# Editing a minibinder against MraZ

The surface this binder covers is a mix of helices, strands and loops, with greasy and charged side chains lying close together. It belongs to the transcriptional regulator MraZ from an Ignavibacteria bacterium.

Target sequence: MCLREPSEIIKTHLISEEELAEKFKGFTGSFRYSVDAKNRISIPARLRREISEDLDKRFIILSDTDDKCIKLYPQSVFRNILESISKANPFNPVNAYARRRLLANVYEEEMDGQYRIKLPGELLKKTNINGECLVIGVGDYIEIWNPEEFEKYLKESTDQFQGNFGELLASVMNDTK

Starting binder, 69 residues long: MSEEQKKRIAELQQEIKQVGRMQTAAAIELEIAKEEGDKEKVKEIRQFMKMLRLARAQLISEELKIKNS

This is the structural model for those sequences.
């Protein structure tokens, strides 16, 4: 199979009826914000539109596995993702999910009345965030970055990746089966 | 921004969402594999997550180039 630009292969995966429907209204955009002296950050109003519907005052908070950024998931979104994985992915049976929840190092925090959420100090240290940060919508969740670390992430990933993106993504998708 | 560029950005955002969901699934599977002591699976999942990270970085970089052009 001759691989093409990444967008065509990924477009095929994302054009499924479930992905193209009105369900992809997720978080987008980047915003420059600051963590205050109490380790709280305001959720940008544009991103809050996606979570203002009656459910999502509470967030699941974790760092990525390389401790480069903090990830914020609305609790309902995180639960739905886990349920979808349990149904579709044989690597993640219900028992493993239950045990993982019991043993996980995730944090849970509630947005306050001024739409701020407290970030765990441990995660701020691991990700080197201390004041100015970049808040990025990444579809179903929000990432919070040290701005210099984000620039490094993009540069290193671009420099490391010289191959065909479609081949990379196809390889990745096959491994999840 | 042209209509073609707007369409391309929408496609990129969908692709970023898909890869992000796969990253979440892989991270969960990694923690499970670690607790089970399955070192071969841990290694496989870490490589998979590295590939996902690279894919997402390329998508974000392309989106930013279009938005900043």
């Amino acid at each position: 199979m001759c691989l093409r630009e990444p967008s065509e292969i990924i477009k095929t995966h994302l054009i499924s009826e479930e992905e193209l429907a009105e369900k992809f209204k997720g978080f987008t955009g980047s915003f420059r914000y600051s963590v205050d002296a109490k380790n709280r950050i305001s959720i940008p109003a544009r991103l809050r539109r996606e979570i203002s519907e009656d459910l999502d005052k509470r967030f699941i908070i974790l760092s990525d596995t390389d401790d480069k950024c903090i990830k914020l998931y609305p609790q309902s979104v995180f639960r739905n993702i886990l349920e979808s994985i349990s149904k579709a992915n044989p690597f993640n049976p219900v028992n493993a999910y239950a045990r993982r929840r019991l043993l996980a190092n995730v944090y849970e925090e509630e947005m306050d009345g001024q739409y701020r959420i407290k970030l765990p100090g441990e995660l701020l240290k691991k990700t080197n965030i201390n004041g100015e940060c970049l808040v990025i919508g990444v579809g179903d969740y929000i990432e919070i970055w040290n701005p210099e670390e984000f620039e490094k992430y993009l540069k290193e990933s671009t420099d490391q990746f010289q191959g065909n993106f479609g081949e990379l993504l196809a390889s990745v998708m096959n491994d999840t089966k | 921004m042209s209509e073609e560029q707007k369409k391309r950005i929408a496609e990129l955002q969908q692709e970023i969402k898909q890869v992000g969901r796969m990253q979440t699934a892989a991270a969960i599977e990694l923690e499970i594999a670690k607790e089970e002591g399955d070192k071969e699976k841990v290694k496989e999942i870490r490589q998979f997550m590295k590939m996902l990270r690279l894919a997402r970085a390329q998508l974000i970089s392309e989106e930013l180039k279009i938005k900043n052009s």

Every structure and every verdict on binding here comes from computation, not measurement. Each variant is compared with the parent, the best design so far, and all edits are in the binder.

## Glu29 to Ser

Problem: What does Glu29 to Ser do to predicted binding?

Solution: Nothing notable, so the parent stays. Glu29, in the first helix, has no steady partner, and serine only grazes the target's Ile9. The binder shifts, but the edit has little to lose.

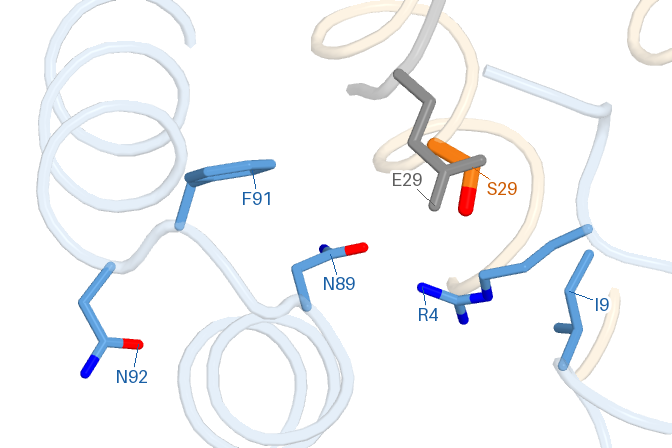
Glu29 to Ser near the target's Ile9 and Asn89, with the old side chain gray, the new one orange and target residues blue. Throughout, dashed lines are the polar contacts of just the one model drawn; the description keeps to bonds found in a majority of the models.

## Gln13 to His, Lys17 to Asp, Glu29 to Leu

Problem: Would these first-helix edits hurt the binder's modelled grip?

Solution: Yes, they would weaken it, and they are dropped. In the parent, Gln13 rests on the target's Thr28 and Lys17 on its Gly139, while Glu29 is free. The variant cannot be placed reliably. Asp17 might be repelled by the target's Asp140, but no edit can be blamed individually.

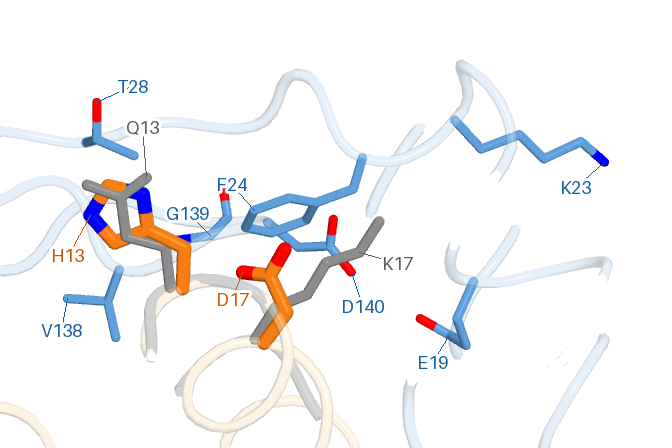
Lys17 to Asp and Gln13 to His, laid onto the parent's pose, near the target's Thr28, Gly139 and Asp140.

## Glu35 to Leu, Leu59 to Ser

Problem: Does this pair improve or worsen predicted binding?

Solution: Neither, and the parent stands. Glu35, in the first helix, skims the target's Arg99, whereas leucine packs against its Tyr97, Ala98 and Arg101. In the second helix, serine gives up most of Leu59's contact with the target's Phe165. The pose moves, and gain and loss may cancel.

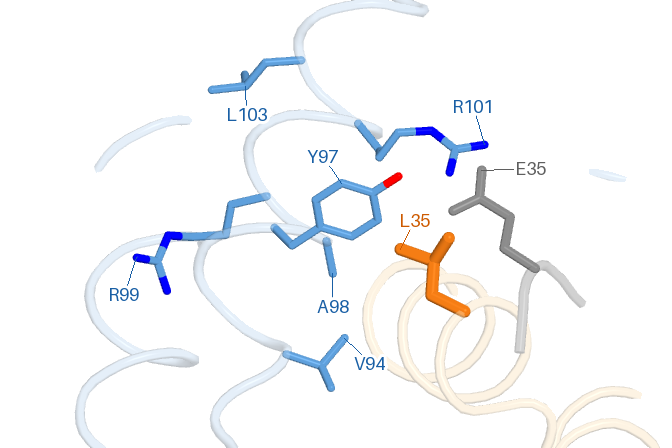
Glu35 to Leu beside the target's Tyr97, Ala98 and Arg101.

## Glu29 to Trp

Problem: With Glu29 to Trp, is the binder expected to become less sticky?

Solution: No, about equally sticky, and the edit is left behind. Like glutamate, the large ring finds no lasting partner. The binder shifts and loses packing on the target's Tyr73 and Val172 without evident cost.

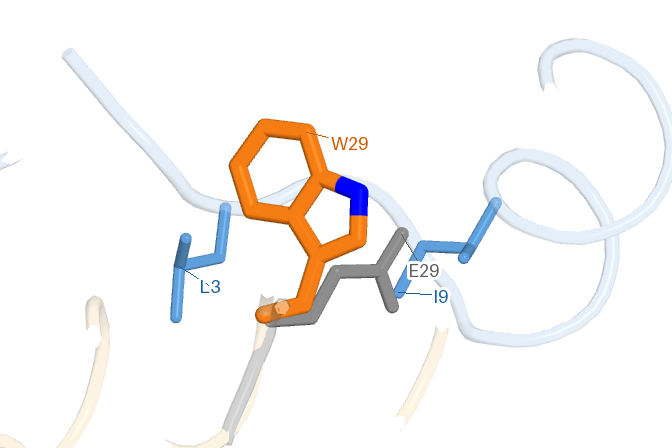
Glu29 to Trp, with the old binder laid onto the new pose, near the target's Leu3 and Ile9.

## Ile32 to Val, Glu35 to His, Lys50 to Glu

Problem: With these edits, would the modelled binder hold on more firmly?

Solution: No, about as firmly as before, so the parent remains. The old side chains only brush the target. In a shifted pose, Val32 packs on the target's Val94, His35 meets its Tyr97 and hydrogen-bonds to its Asn95, and second-helix Glu50 hydrogen-bonds to its Gln160. New hydrogen bonds may bring little because they replace bonds to water.

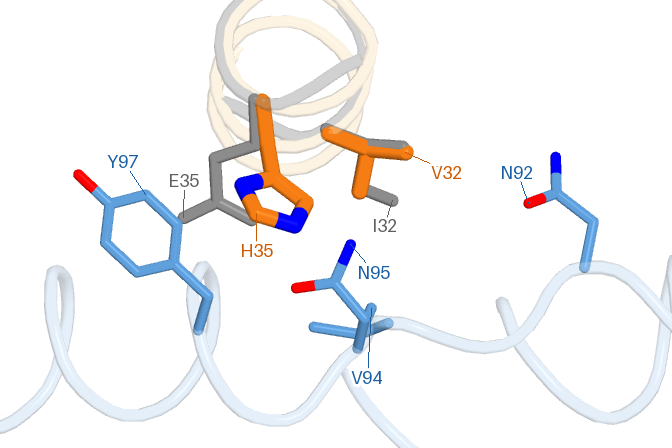
Glu35 to His and Ile32 to Val, with the old binder laid onto the new pose, near the target's Val94, Asn95 and Tyr97.

## Ile16 to Phe, Leu30 to Pro, Glu36 to Gln

Problem: Is this first-helix trio neutral for predicted binding?

Solution: No, it is detrimental, and it is discarded. In the parent, Ile16 and Leu30 lightly touch the target's Val138 and Thr65, and Glu36 forms a salt bridge with its Arg99. No dependable pose emerges for the variant. Proline, which disrupts helices, is a plausible cause, though the bulkier phenylalanine or the lost charge could contribute.

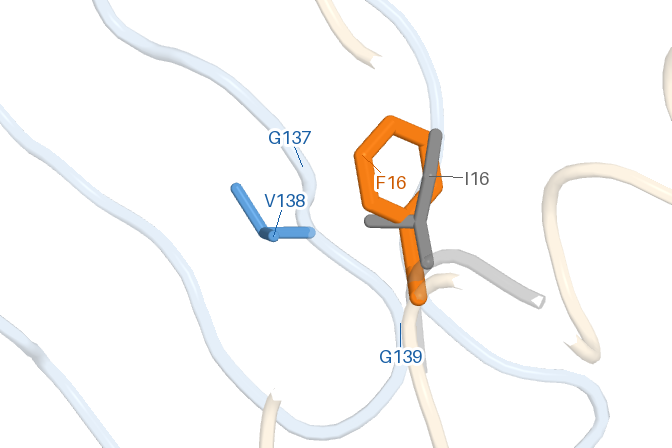
Ile16 to Phe beside the target's Gly137, Val138 and Gly139.

## Met51 to Leu

Problem: What does Met51 to Leu do to computed binding?

Solution: Binding holds steady, and the parent is kept. From the second helix, both side chains pack on the target's Leu168 and Val172, despite a shift in pose. One medium-sized hydrophobic residue seems to substitute for the other.

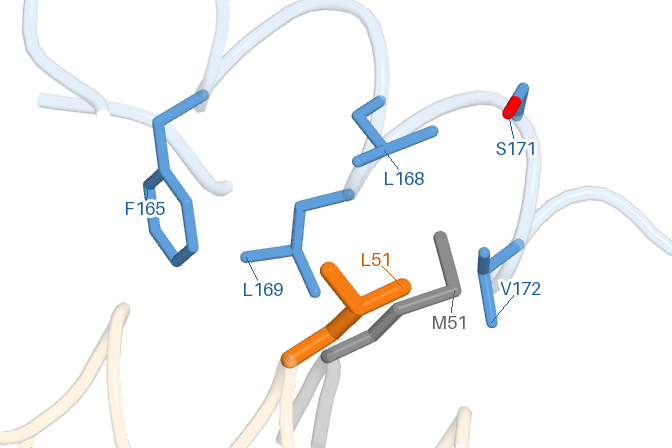
Met51 to Leu near the target's Leu168 and Val172.

## Arg56 to Lys

Problem: Would Arg56 to Lys hurt the predicted grip?

Solution: No, it would improve it, and this variant becomes the parent. Lysine, in the second helix, keeps arginine's packing on the target's Val138 and its salt bridge with the target's Glu143, but loses a hydrogen bond to the target's Tyr153. Meanwhile the binder's Gln23, Leu54 and Ala57 gain contacts with the target's Tyr141, Phe161 and Leu154, respectively. The slimmer side chain may let the helices settle more closely.

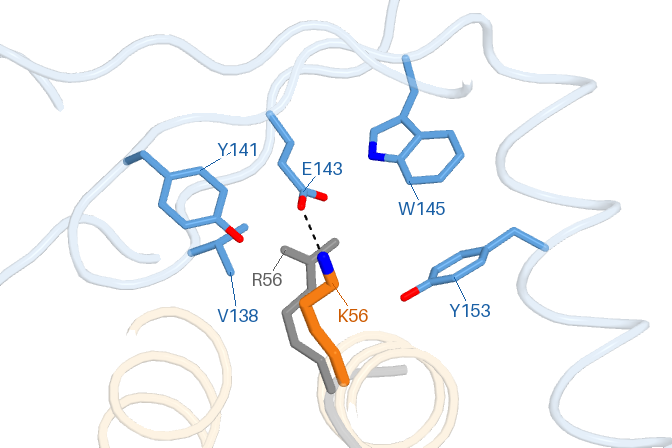
Arg56 to Lys among the target's Val138, Glu143 and Tyr153.

## Ile28 to Thr, Leu54 to Tyr, Lys56 to Val

Problem: Can you tell whether these edits improve or worsen modelled binding?

Solution: They look neutral and are not adopted. In the first helix, Thr28 keeps the target's Ile85 but loses Ile28's reach to its Leu82 and Leu102. Tyr54 extends beyond leucine's partners, the target's Ser157 and Phe161, to its Tyr153, Glu156 and Gln160. Val56 still meets the target's Val138 but cannot form the salt bridge. That bridge is therefore either dispensable or offset, perhaps by the tyrosine.

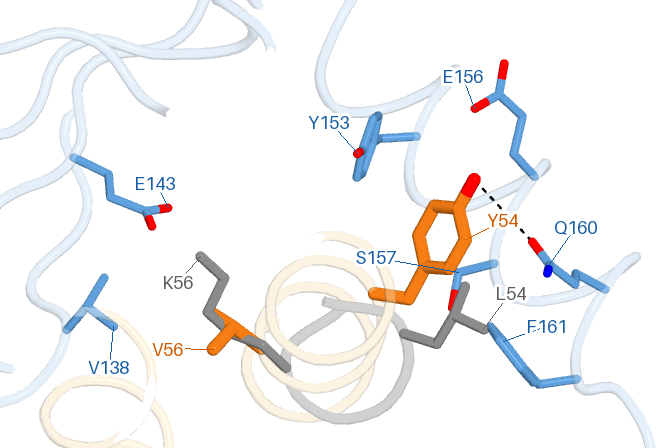
Leu54 to Tyr and Lys56 to Val near the target's Val138, Glu143, Tyr153 and Phe161.

## Glu35 to Lys, Met51 to Arg, Leu52 to Val

Problem: Do these edits make the binder less sticky in the prediction?

Solution: No, it is about as sticky, and the parent is unchanged. Lys35 stays on the target's Tyr97 but forfeits the salt bridge that Glu35 now makes with its Arg101. Arg51 keeps the target's Leu168 and trades its Val172 for a hydrogen bond to its Ser171. Val52, like leucine, touches that Val172. The carbon stems of lysine and arginine probably preserve enough packing.

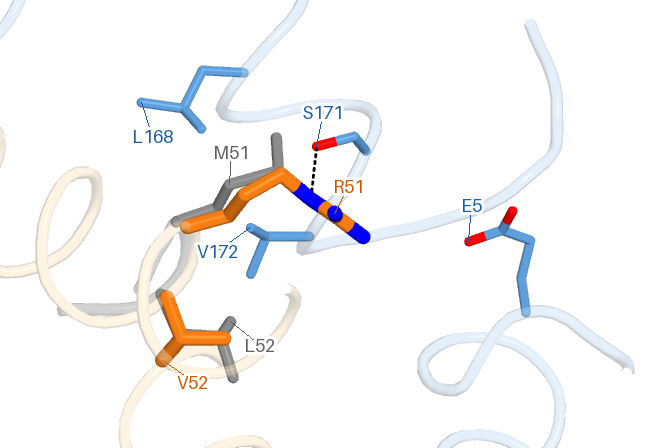
Met51 to Arg and Leu52 to Val near the target's Leu168, Ser171 and Val172.

## Glu31 to Asp, Glu35 to Ile, Lys41 to Met

Problem: Would this combination be expected to hold the target more firmly?

Solution: No, about as firmly, so it is set aside. Both first-helix glutamates lose their salt bridges to the target's Arg101, and the shorter Asp31 finds no steady partner. Ile35 packs on the target's Val94, Tyr97 and Ala98. In the second helix, Met41 reaches the target's Pro6 and Ile9, where lysine made no lasting contact. Hydrophobic packing may compensate for the lost charge pairing.

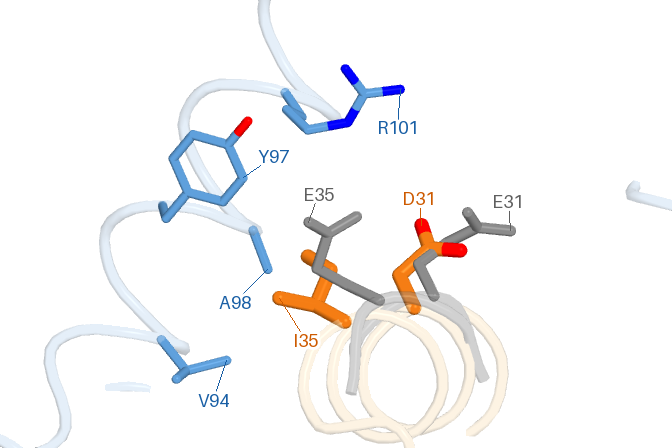
Glu35 to Ile and Glu31 to Asp near the target's Val94, Tyr97, Ala98 and Arg101.

## Ala26 to Val, Leu64 to Val

Problem: Is this pair neutral as far as computed binding goes?

Solution: Yes, and the parent carries on. Val26, in the first helix, packs on the target's Ile10, which alanine hardly reaches. Late in the second helix, shortening Leu64 loosens its contact with the target's Ser30. The small changes may balance.

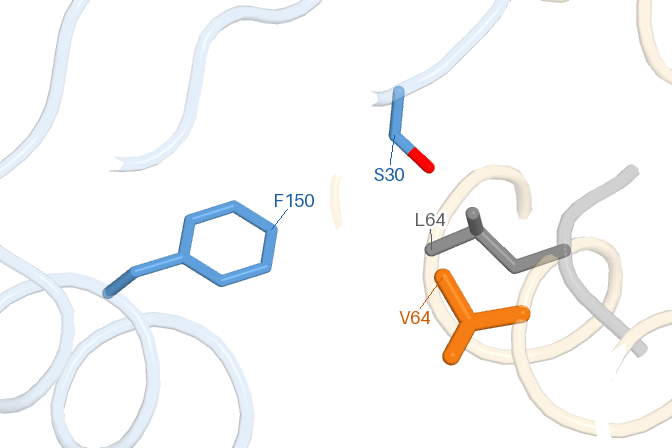
Leu64 to Val near the target's Ser30 and Phe150.

## Gln18 to Phe, Ala57 to Gly

Problem: What do these edits do to predicted binding?

Solution: They strengthen it greatly, giving a new parent. Gln18, in the first helix, rests on the target's Met173, whereas phenylalanine packs among its Leu14, Phe165 and Leu169. Gly57 gives up alanine's packing on the target's Tyr153 and Leu154 and makes a backbone hydrogen bond to that tyrosine. An aromatic ring suits the greasy patch, and glycine may allow a closer approach, but their contributions cannot be separated.

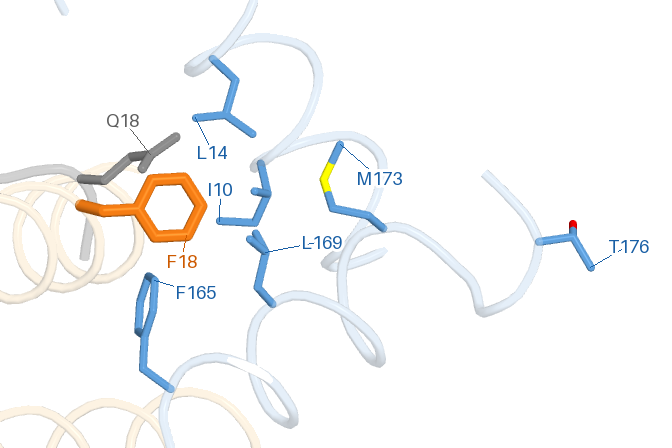
Gln18 to Phe among the target's Leu14, Phe165, Leu169 and Met173.

## Lys17 to Ala, Gln23 to Glu, Ala25 to Ile

Problem: Would these first-helix edits hurt the modelled grip?

Solution: No, they would improve it, and all are carried forward. Ala17 loses lysine's hydrogen bond to the backbone of the target's Lys25 and most of its contact with the target's Gly139. Glu23 keeps the hydrogen bond to the target's Tyr141 and adds a salt bridge with its Lys71, though its acidic Asp67 and Glu143 lie close. Ile25 packs on the target's Ile9 and His13, where alanine only grazes the former. The added packing and charge pair may together outweigh the losses.

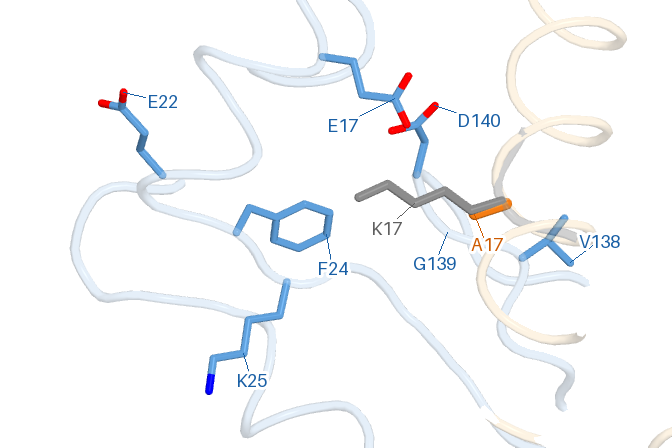
Lys17 to Ala near the target's Lys25, Val138 and Gly139.

## Glu29 to Phe, Phe48 to Tyr

Problem: Does this pair improve or worsen expected binding?

Solution: Neither, so the parent stays. Phe29 packs on the target's His13 and Ile85, where glutamate only brushes its Ile9 and Ile85. Second-helix Tyr48 reaches the target's Pro6 and Ile10, where phenylalanine has no steady partner. The binder's Ile32 loses the target's Ala98, but the contacts do not clearly explain the lack of gain.

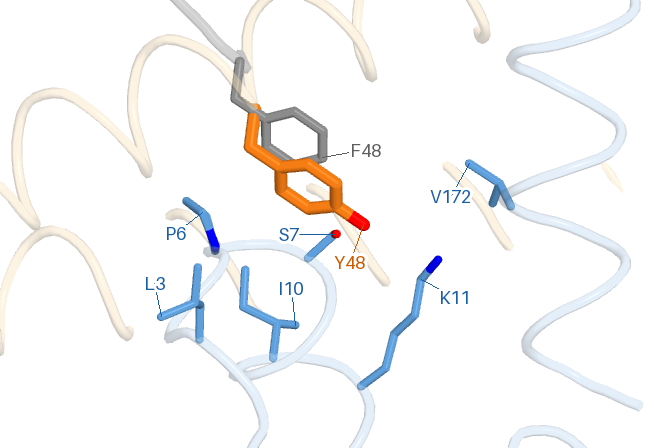
Phe48 to Tyr near the target's Pro6 and Ile10.

## What this target wants

The best design carries Lys17 to Ala, Gln18 to Phe, Gln23 to Glu, Ala25 to Ile, Arg56 to Lys and Ala57 to Gly. It is predicted to bind far better than the start, with a confidently modelled interface.

Final sequence: MSEEQKKRIAELQQEIAFVGRMETIAAIELEIAKEEGDKEKVKEIRQFMKMLRLAKGQLISEELKIKNS

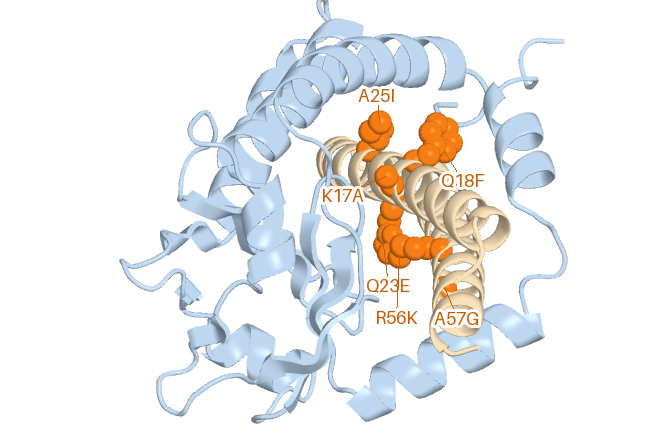
The final complex, with the target pale blue, the binder pale orange and side chains that differ from the start as orange spheres.

The predictions favor hydrophobic side chains along both binder helices. Phe18, Val19 and Leu59 gather on the target's Phe165, while Met51, Leu54 and Ala55 cover its Phe161. Ile25 meets the target's Ile9 and His13, and Ile28 its Leu82, Ile85 and Leu102.

Among polar contacts, they favor lysine over arginine at binder position 56, facing the target's Glu143, the only gain traced to a single edit. Glu23, paired with the target's Lys71, and tiny Gly57, against its Tyr153, are favored along with their companion edits. Binder positions 29, 35 and 51 tolerate varied side chains, and extra contacts there bring no clear predicted benefit.

The predictions argue against the combinations containing proline at binder position 30, inside the first helix, or aspartate at position 17, near the target's Asp140, although neither edit is tested alone.